# Side-chain swaps in a minibinder against an Mrr domain protein

The target is the restriction endonuclease type IV Mrr domain-containing protein from Rhodobacterales.

Target sequence: MKNVFLARRIVRLIEGAKINVTTEAASHSAIAALLAAQGMDVRSEVRLSAKSRVDLMVETIAIEVKTGHRRADILRQIKRYSEIDEVSEVILATAIAFPKSIKELGGKKLHIASLSRGWL

Starting binder, 66 residues: SQDEAVEEILRQFEAAAERASPEVKRKILRYFEKAVSEYRPSRRMREKIRAFENRLREEIRRAERQ

In silico complex, binder last:
């Protein structure tokens, strides 16, 4: 079942919180805490296959936090998540400029959550 | 600086813990400890970390004594 409304809510929460992007691990943990405070069942470092582990997962929504990689490298990594049956939606939380016009990856919806660029 | 990063982490986690249930506060505490584990903060900042953790644990204990 597709969880598009839940994914949109998660994106709004992440973008509204102005998450500090000092490290990916700190951003990952802050997002997990934010979503848990909203009553969501958040799991971290979820192994989806022998070769795939996702930063965070809420129901069937995979959430990946990327702050310092090239767009092509990021897209290749999250495409692997979209190929896993347990994943219905993918959220990329990133400080890197991504066109929000990219709406699908591997036939599943891709949501971009823009992190605050408060680091210097 | 390391202290500036940890202070921002504190602010974010304090906001997340506000009005959270005891069960969610326990999860937030685990996430917080993981978030700060990669830093070597000053003594002053370690005291702030400990104060936040202790306050959150006390809030959990009070709520669970009902």
């Amino acid at each position: 079942m597709k969880n598009v409304f839940l994914a949109r809510r998660i994106v709004r929460l992440i973008e509204g919180a102005k998450i500090n992007v000092t490290t990916e691990a700190a951003s990952h943990s802050a997002i997990a805490a934010l979503l848990a405070a909203q009553g969501m069942d958040v799991r971290s470092e979820v192994r989806l296959s022998a070769k795939s582990r996702v930063d965070l997962m809420v129901e069937t929504i995979a959430i990946e936090v990327k702050t310092g990689h090239r767009r092509a490298d990021i897209l290749r990594q999250i495409k692997r998540y979209s190929e896993i049956d347990e994943v219905s939606e993918v959220i990329l939380a990133t400080a890197i400029a991504f066109p929000k016009s990219i709406k699908e990856l591997g036939g599943k919806k891709l949501h971009i959550a823009s992190l605050s660029r408060g680091w210097l | 600086s390391q202290d500036e990063a940890v202070e921002e982490i504190l602010r974010q986690f304090e906001a997340a813990a506000e009005r959270a249930s005891p069960e969610v506060k326990r999860k937030i505490l685990r996430y917080f400890e993981k978030a700060v584990s990669e830093y070597r903060p000053s003594r002053r900042m370690r005291e702030k970390i400990r104060a936040f953790e202790n306050r959150l644990r006390e809030e959990i204990r009070r709520a669970e004594r009902q």

Every structure and every effect on binding described here comes from computation, and none has been measured.

## I28F

I28, in the binder's second helix, rests against the target's A33. What is the predicted effect of I28F on binding?

Negative. The mutant cannot be placed reliably on the target, so the starting sequence remains the working design. A rigid phenyl ring may need more room than this spot offers.

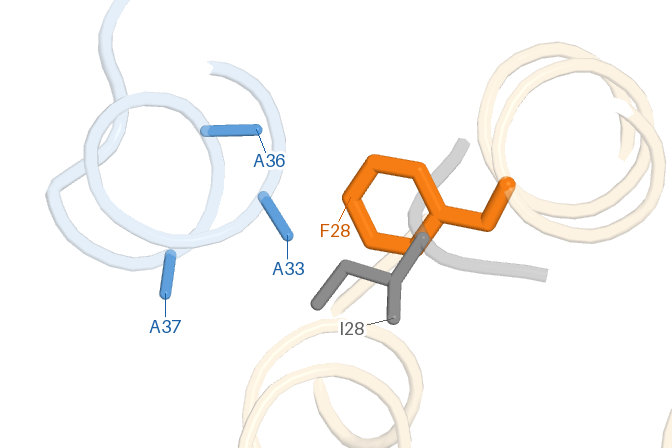
I28F beside target A33, A36 and A37, with the old side chain in gray, the new one in orange and target residues in blue. Here and below, any dashes link polar atoms that lie close in one sampled model; a bond that most other predictions lack is treated as absent in the text.

## A35F

Farther along the same helix, binder A35 meets target A26. Is predicted binding gained or reduced with A35F?

Reduced, and no trustworthy arrangement of the complex emerges. Two facing alanines let helices approach closely, and a large ring would plausibly wedge them apart.

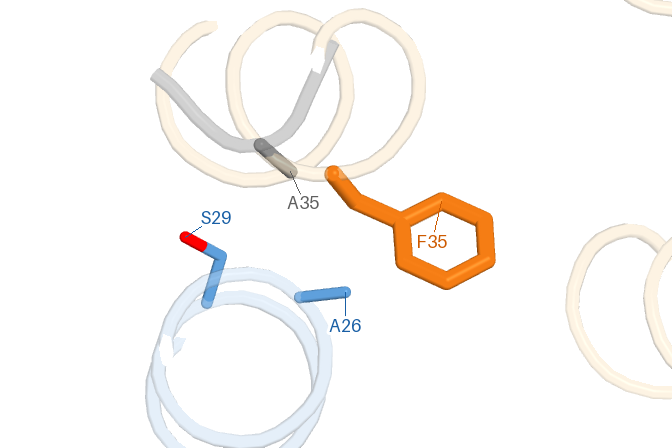
A35F with target A26 and S29.

## Y31N

The binder's Y31, also in helix 2, lies across target A32 and A33. If Y31N goes into the binder, is the modelled complex more or less stable?

Less stable, with the binder's position left uncertain. Asparagine is short and polar, and probably cannot cover the two alanine methyl groups as an aromatic ring does.

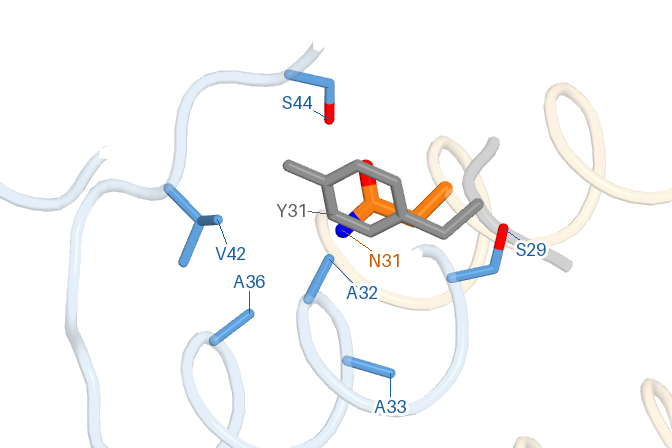
Y31N among target S29, A32, A33, A36, V42 and S44.

## K34E

K34, on binder helix 2, forms a salt bridge with target E45. Should we expect K34E to be harmful or helpful to the complex?

Harmful, by the prediction. There is no dependable structure to inspect, but reversing the charge likely turns an attraction into a repulsion between two carboxylates.

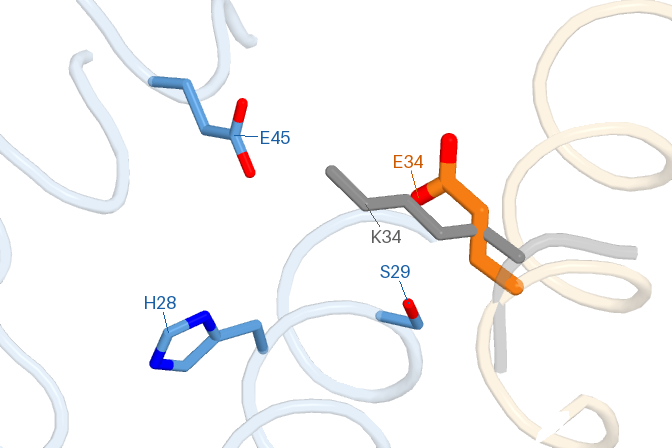
K34E near target H28, S29 and E45.

## F13H

In the binder's first helix, F13 sits against target S29, A30 and A33. What do you predict F13H does to complex formation?

Complex formation is predicted to be disfavoured, and the mutant has no clear binding mode. Histidine keeps a ring but is smaller and more polar, which probably suits this alanine-rich patch less well.

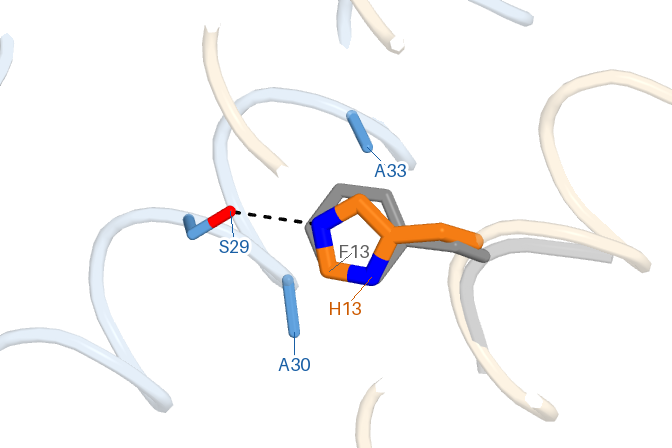
F13H facing target S29, A30 and A33.

## A5S

Binder A5, early in helix 1, only grazes T22 in a target loop. What does A5S do to the binder's predicted affinity?

It raises it. S5 makes a hydrogen bond to target T22. Elsewhere, binder E8 gains a hydrogen bond to target N20, binder I9 settles against that same asparagine, and binder Y31 gains a backbone hydrogen bond with target S29. The small added hydroxyl seems to give the polar loop a partner and help seat the rest of the binder. A5S enters the working design.

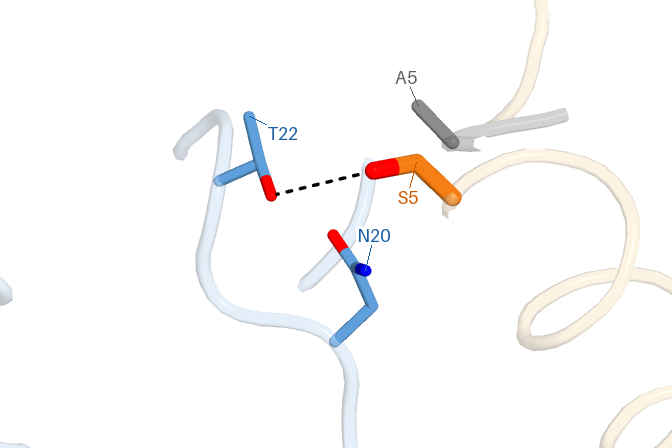
A5S beside target N20 and T22.

## E8M

E8, in binder helix 1, now hydrogen-bonds to target N20 and leans on target W119. What is the computed effect of E8M on binding?

Negative. The model is unsure where this mutant sits. Methionine could lie against a tryptophan, but it lacks the carboxylate, and an acidic, polar group may be preferred beside the target's loop.

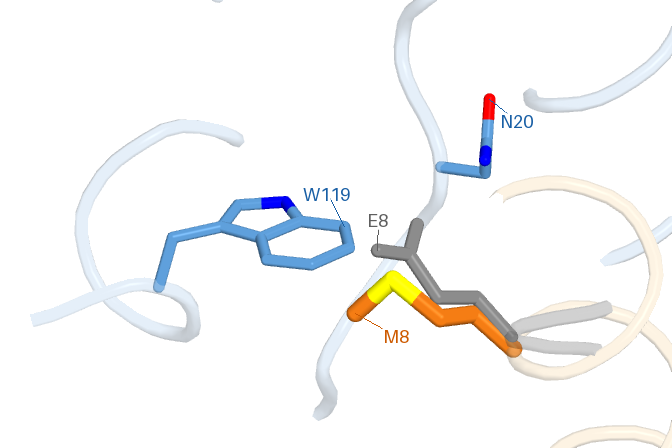
E8M with target N20 and W119.

## F13Y

Binder F13 still covers S29, A30 and A33 on the target helix. Is binding expected to be gained or reduced with F13Y?

Greatly reduced in the prediction, which yields no convincing complex. Tyrosine adds only a hydroxyl, so a reasonable inference is that the ring's tip has no spare room, or no partner for a polar group.

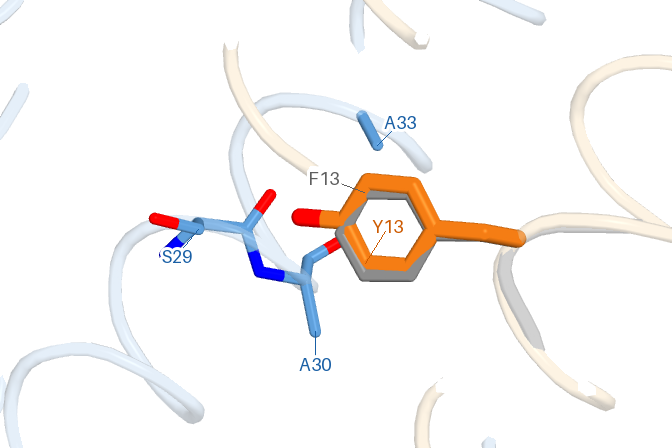
F13Y laid onto the earlier design's pose, with target S29, A30 and A33.

## F13H in the presence of S5

The same helix 1 phenylalanine, against target S29, A30 and A33, is swapped for histidine again, now in a binder carrying S5. Is the modelled complex more or less stable?

Much less stable than the working design, and again without a reliable placement. The serine does not rescue this swap, which suggests that the nonpolar fit at position 13 matters in both settings.

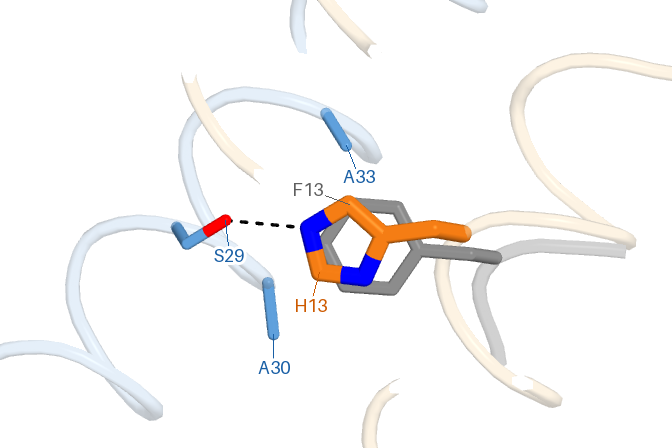
F13H shown with target S29, A30 and A33.

## E8V

Back in helix 1, binder E8 has its hydrogen bond to target N20 and its contact with target W119. Is E8V predicted to harm or help the complex?

To harm it, and the mutant's contacts cannot be read with confidence. Like methionine, valine removes the acidic group, which may be the shared cause. Its branching near the backbone also tends to suit helices poorly.

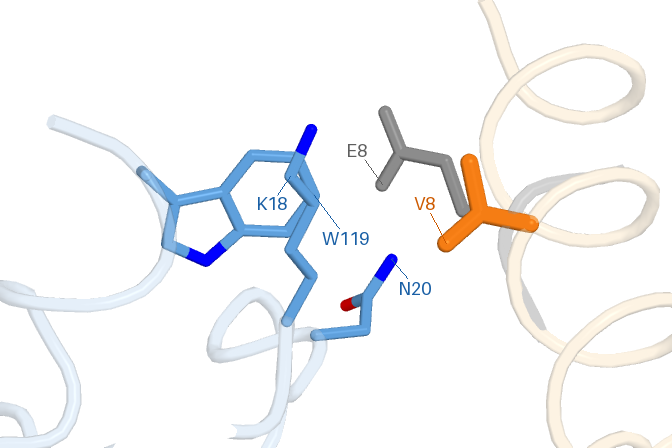
E8V near target K18, N20 and W119.

## E38L

E38, in a binder loop, makes only glancing contact with target T23. What outcome would you predict for complex formation with E38L?

It is predicted to be strongly disfavoured, and no well-defined complex results. The faint original contact does not explain so large a loss. Perhaps leucine changes how the loop sits.

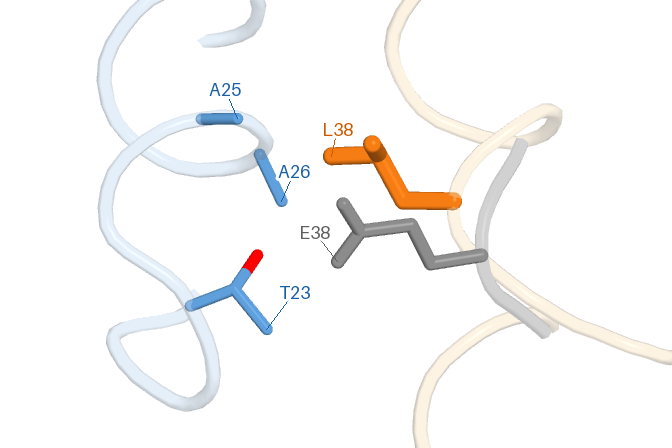
E38L beside target T23, A25 and A26.

## I28V

In helix 2, binder I28 still presses on target A33. What does the shorter side chain of I28V do to computed affinity?

It lowers it. V28 scarcely reaches A33, so the missing carbon probably costs useful contact. Since phenylalanine also loses here, isoleucine appears well sized for the gap.

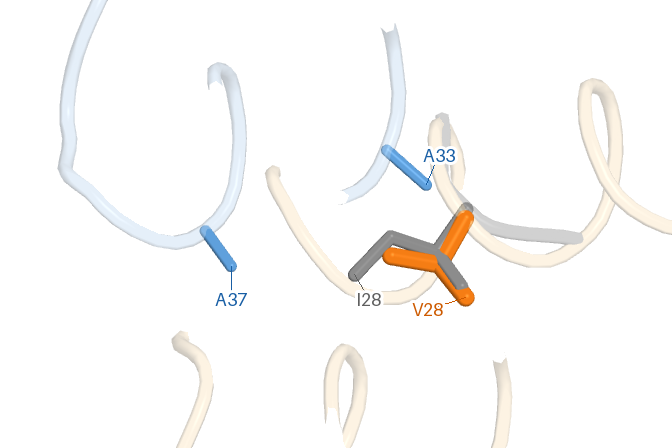
I28V with target A33 and A37.

## K27E

Next door, binder K27 just brushes target D41. What is the effect of K27E on predicted binding?

Strongly negative, with no credible docking to examine. Charges act beyond touching distance, so a glutamate near the target's aspartate could be repelled where lysine is attracted. That would echo K34E, although the slight contact alone cannot account for the size of the drop.

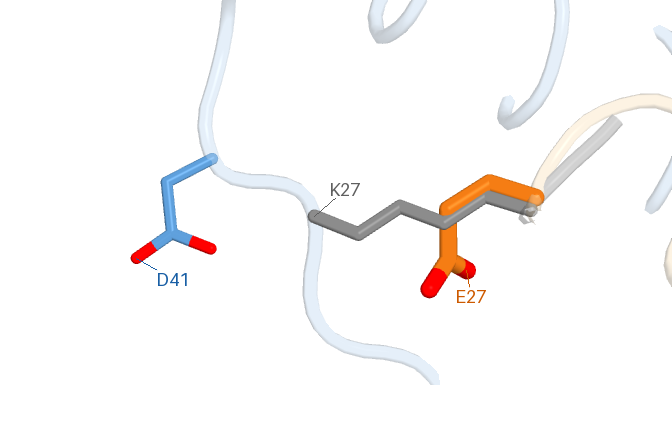
K27E near target D41.

## Q12Y

Q12, in binder helix 1, touches target I19 in the starting complex and lies against target A30 in the working design. Is modelled binding gained or reduced with Q12Y?

Gained, by a wide margin. Y12 nestles against target K18, I19 and A30 and hydrogen-bonds to the backbone of A30, while binder A16 loses its contact with target A33. Tyrosine seems to suit this junction of loop and helix because it offers both a broad ring and a polar tip. Q12Y joins A5S in the working design.

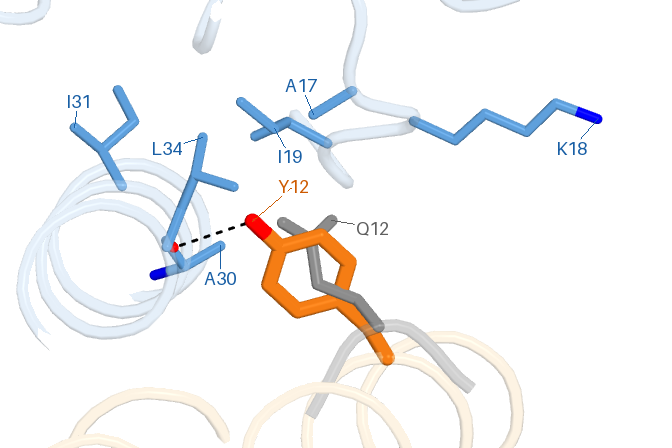
Q12Y among target A17, K18, I19, A30, I31 and L34.

## E8D

One helical turn away, binder E8 retains its hydrogen bond to target N20 and its contact with target W119. With E8D in the binder, would the predicted complex be more or less stable?

About equally stable. The shorter D8 only skims those two residues, so the hydrogen bond looks dispensable, at least with Y12 present. Keeping the charge or polarity may be what separates aspartate from methionine and valine, though those two are tested without Y12. The working design keeps E8.

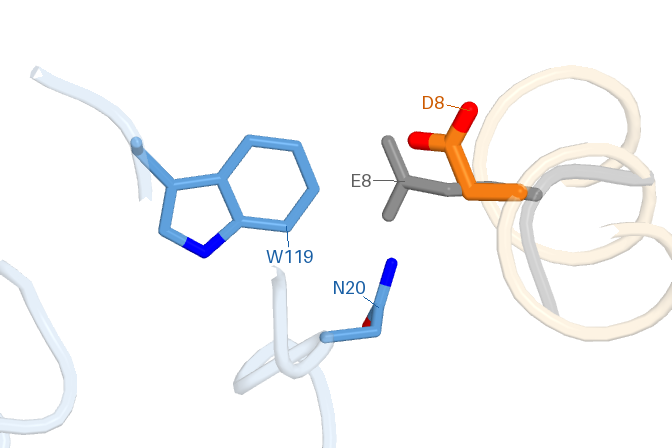
E8D with target N20 and W119.

## A16L

A16, in binder helix 1, is now in only marginal contact with target A37. Is A16L harmful or helpful to the computed complex?

Helpful. L16 reaches target A33 and L34. Binder V24 shifts from target A36 to A37, and binder Y31 loses its backbone hydrogen bond with target S29. Leucine likely fills a nonpolar space that alanine leaves open, outweighing the lost bond. A16L is carried forward with A5S and Q12Y.

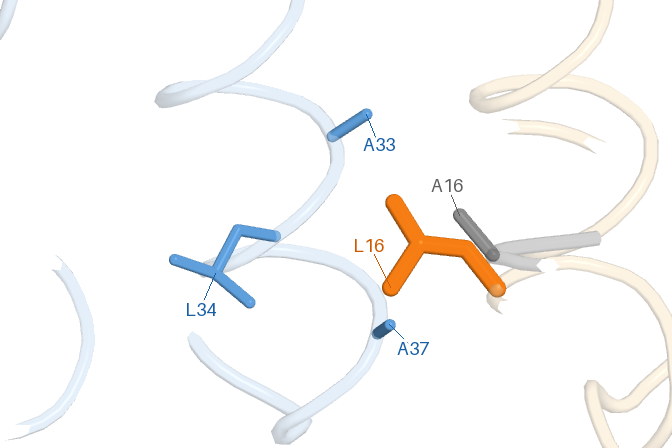
A16L beside target A33, L34 and A37.

## Y39H

Y39, in a binder loop, hydrogen-bonds to target N20 and rests on target T23. What is your prediction for complex formation with Y39H?

It is predicted to be essentially unaffected. H39 keeps the contact with T23 and makes its hydrogen bond to target T22 instead. Binder S5 loses its own bond to T22, while binder E38 gains contact with target A25. These gains and losses appear to cancel, and Y39 stays.

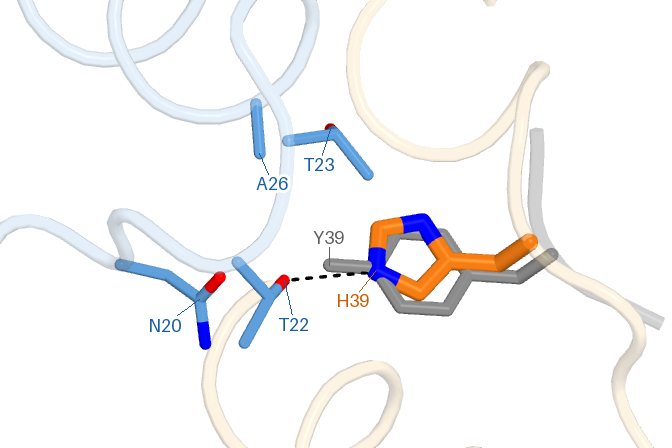
Y39H with target N20, T22, T23 and A26.

## F13W

F13, in binder helix 1, continues to lie over target S29, A30 and A33. What does F13W do to predicted affinity?

It lowers it sharply. W13 touches the same residues, so the contacts alone do not explain the loss. The larger ring may strain the fit, and like histidine and tyrosine it brings a polar group to a patch that seems to prefer plain phenylalanine. F13 stays.

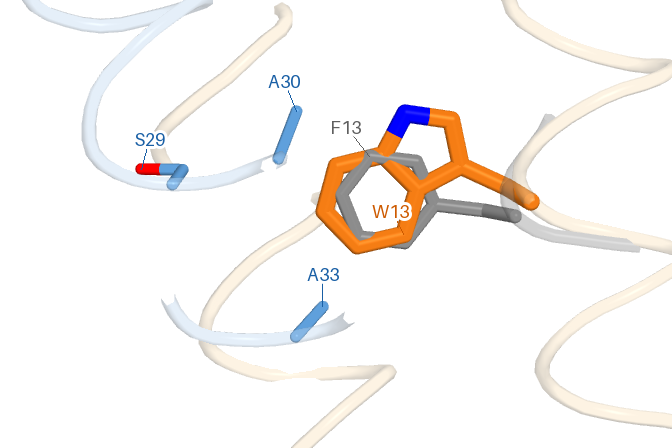
F13W facing target S29, A30 and A33.

## A5S, Q12Y and A16L together

The best design overall carries these three swaps, all in helix 1. It is predicted to bind far better than the starting sequence, and its interface is modelled with confidence.

Final binder: SQDESVEEILRYFEALAERASPEVKRKILRYFEKAVSEYRPSRRMREKIRAFENRLREEIRRAERQ

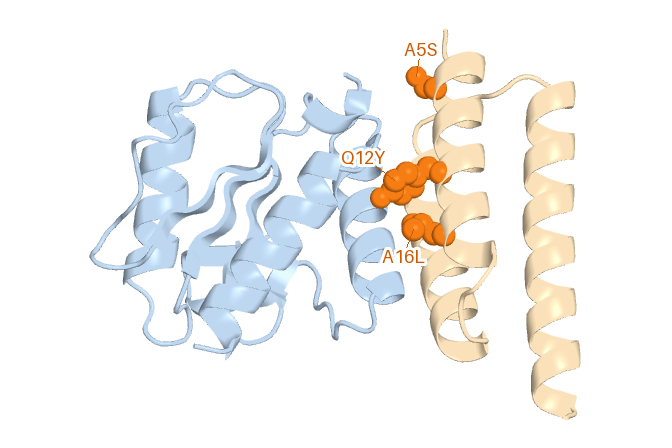
The whole final complex, with the target in pale blue, the binder in pale orange and the side chains that differ from the start as orange spheres.

## What does this target want from a binder?

The predictions favour closely fitted nonpolar side chains over the target helix from S29 to A37. Binder F13 and Y31 supply rings, L16 reaches target A33 and L34, and binder V24 meets target A37. At binder position 12, tyrosine spans the target's loop and helix and adds a hydrogen bond to the target backbone.

Along the target loop from N20 to T23, the predictions favour mostly polar partners: serine at binder position 5, an acidic residue at 8, and tyrosine or histidine at 39, with I9 adding nonpolar contact.

They disfavour histidine, tyrosine or tryptophan at binder position 13, phenylalanine or valine at 28, asparagine at 31, a bulky ring at 35, and the hydrophobic replacements tried at 8 and 38. They also favour lysine over glutamate at 27 and 34, near target D41 and E45, even though neither lysine is among the final design's main contacts. A light contact is therefore no guarantee that a position is free to change: in these models, binder positions 5 and 16 have room to improve, while the swaps at 27 and 38 are among the most costly.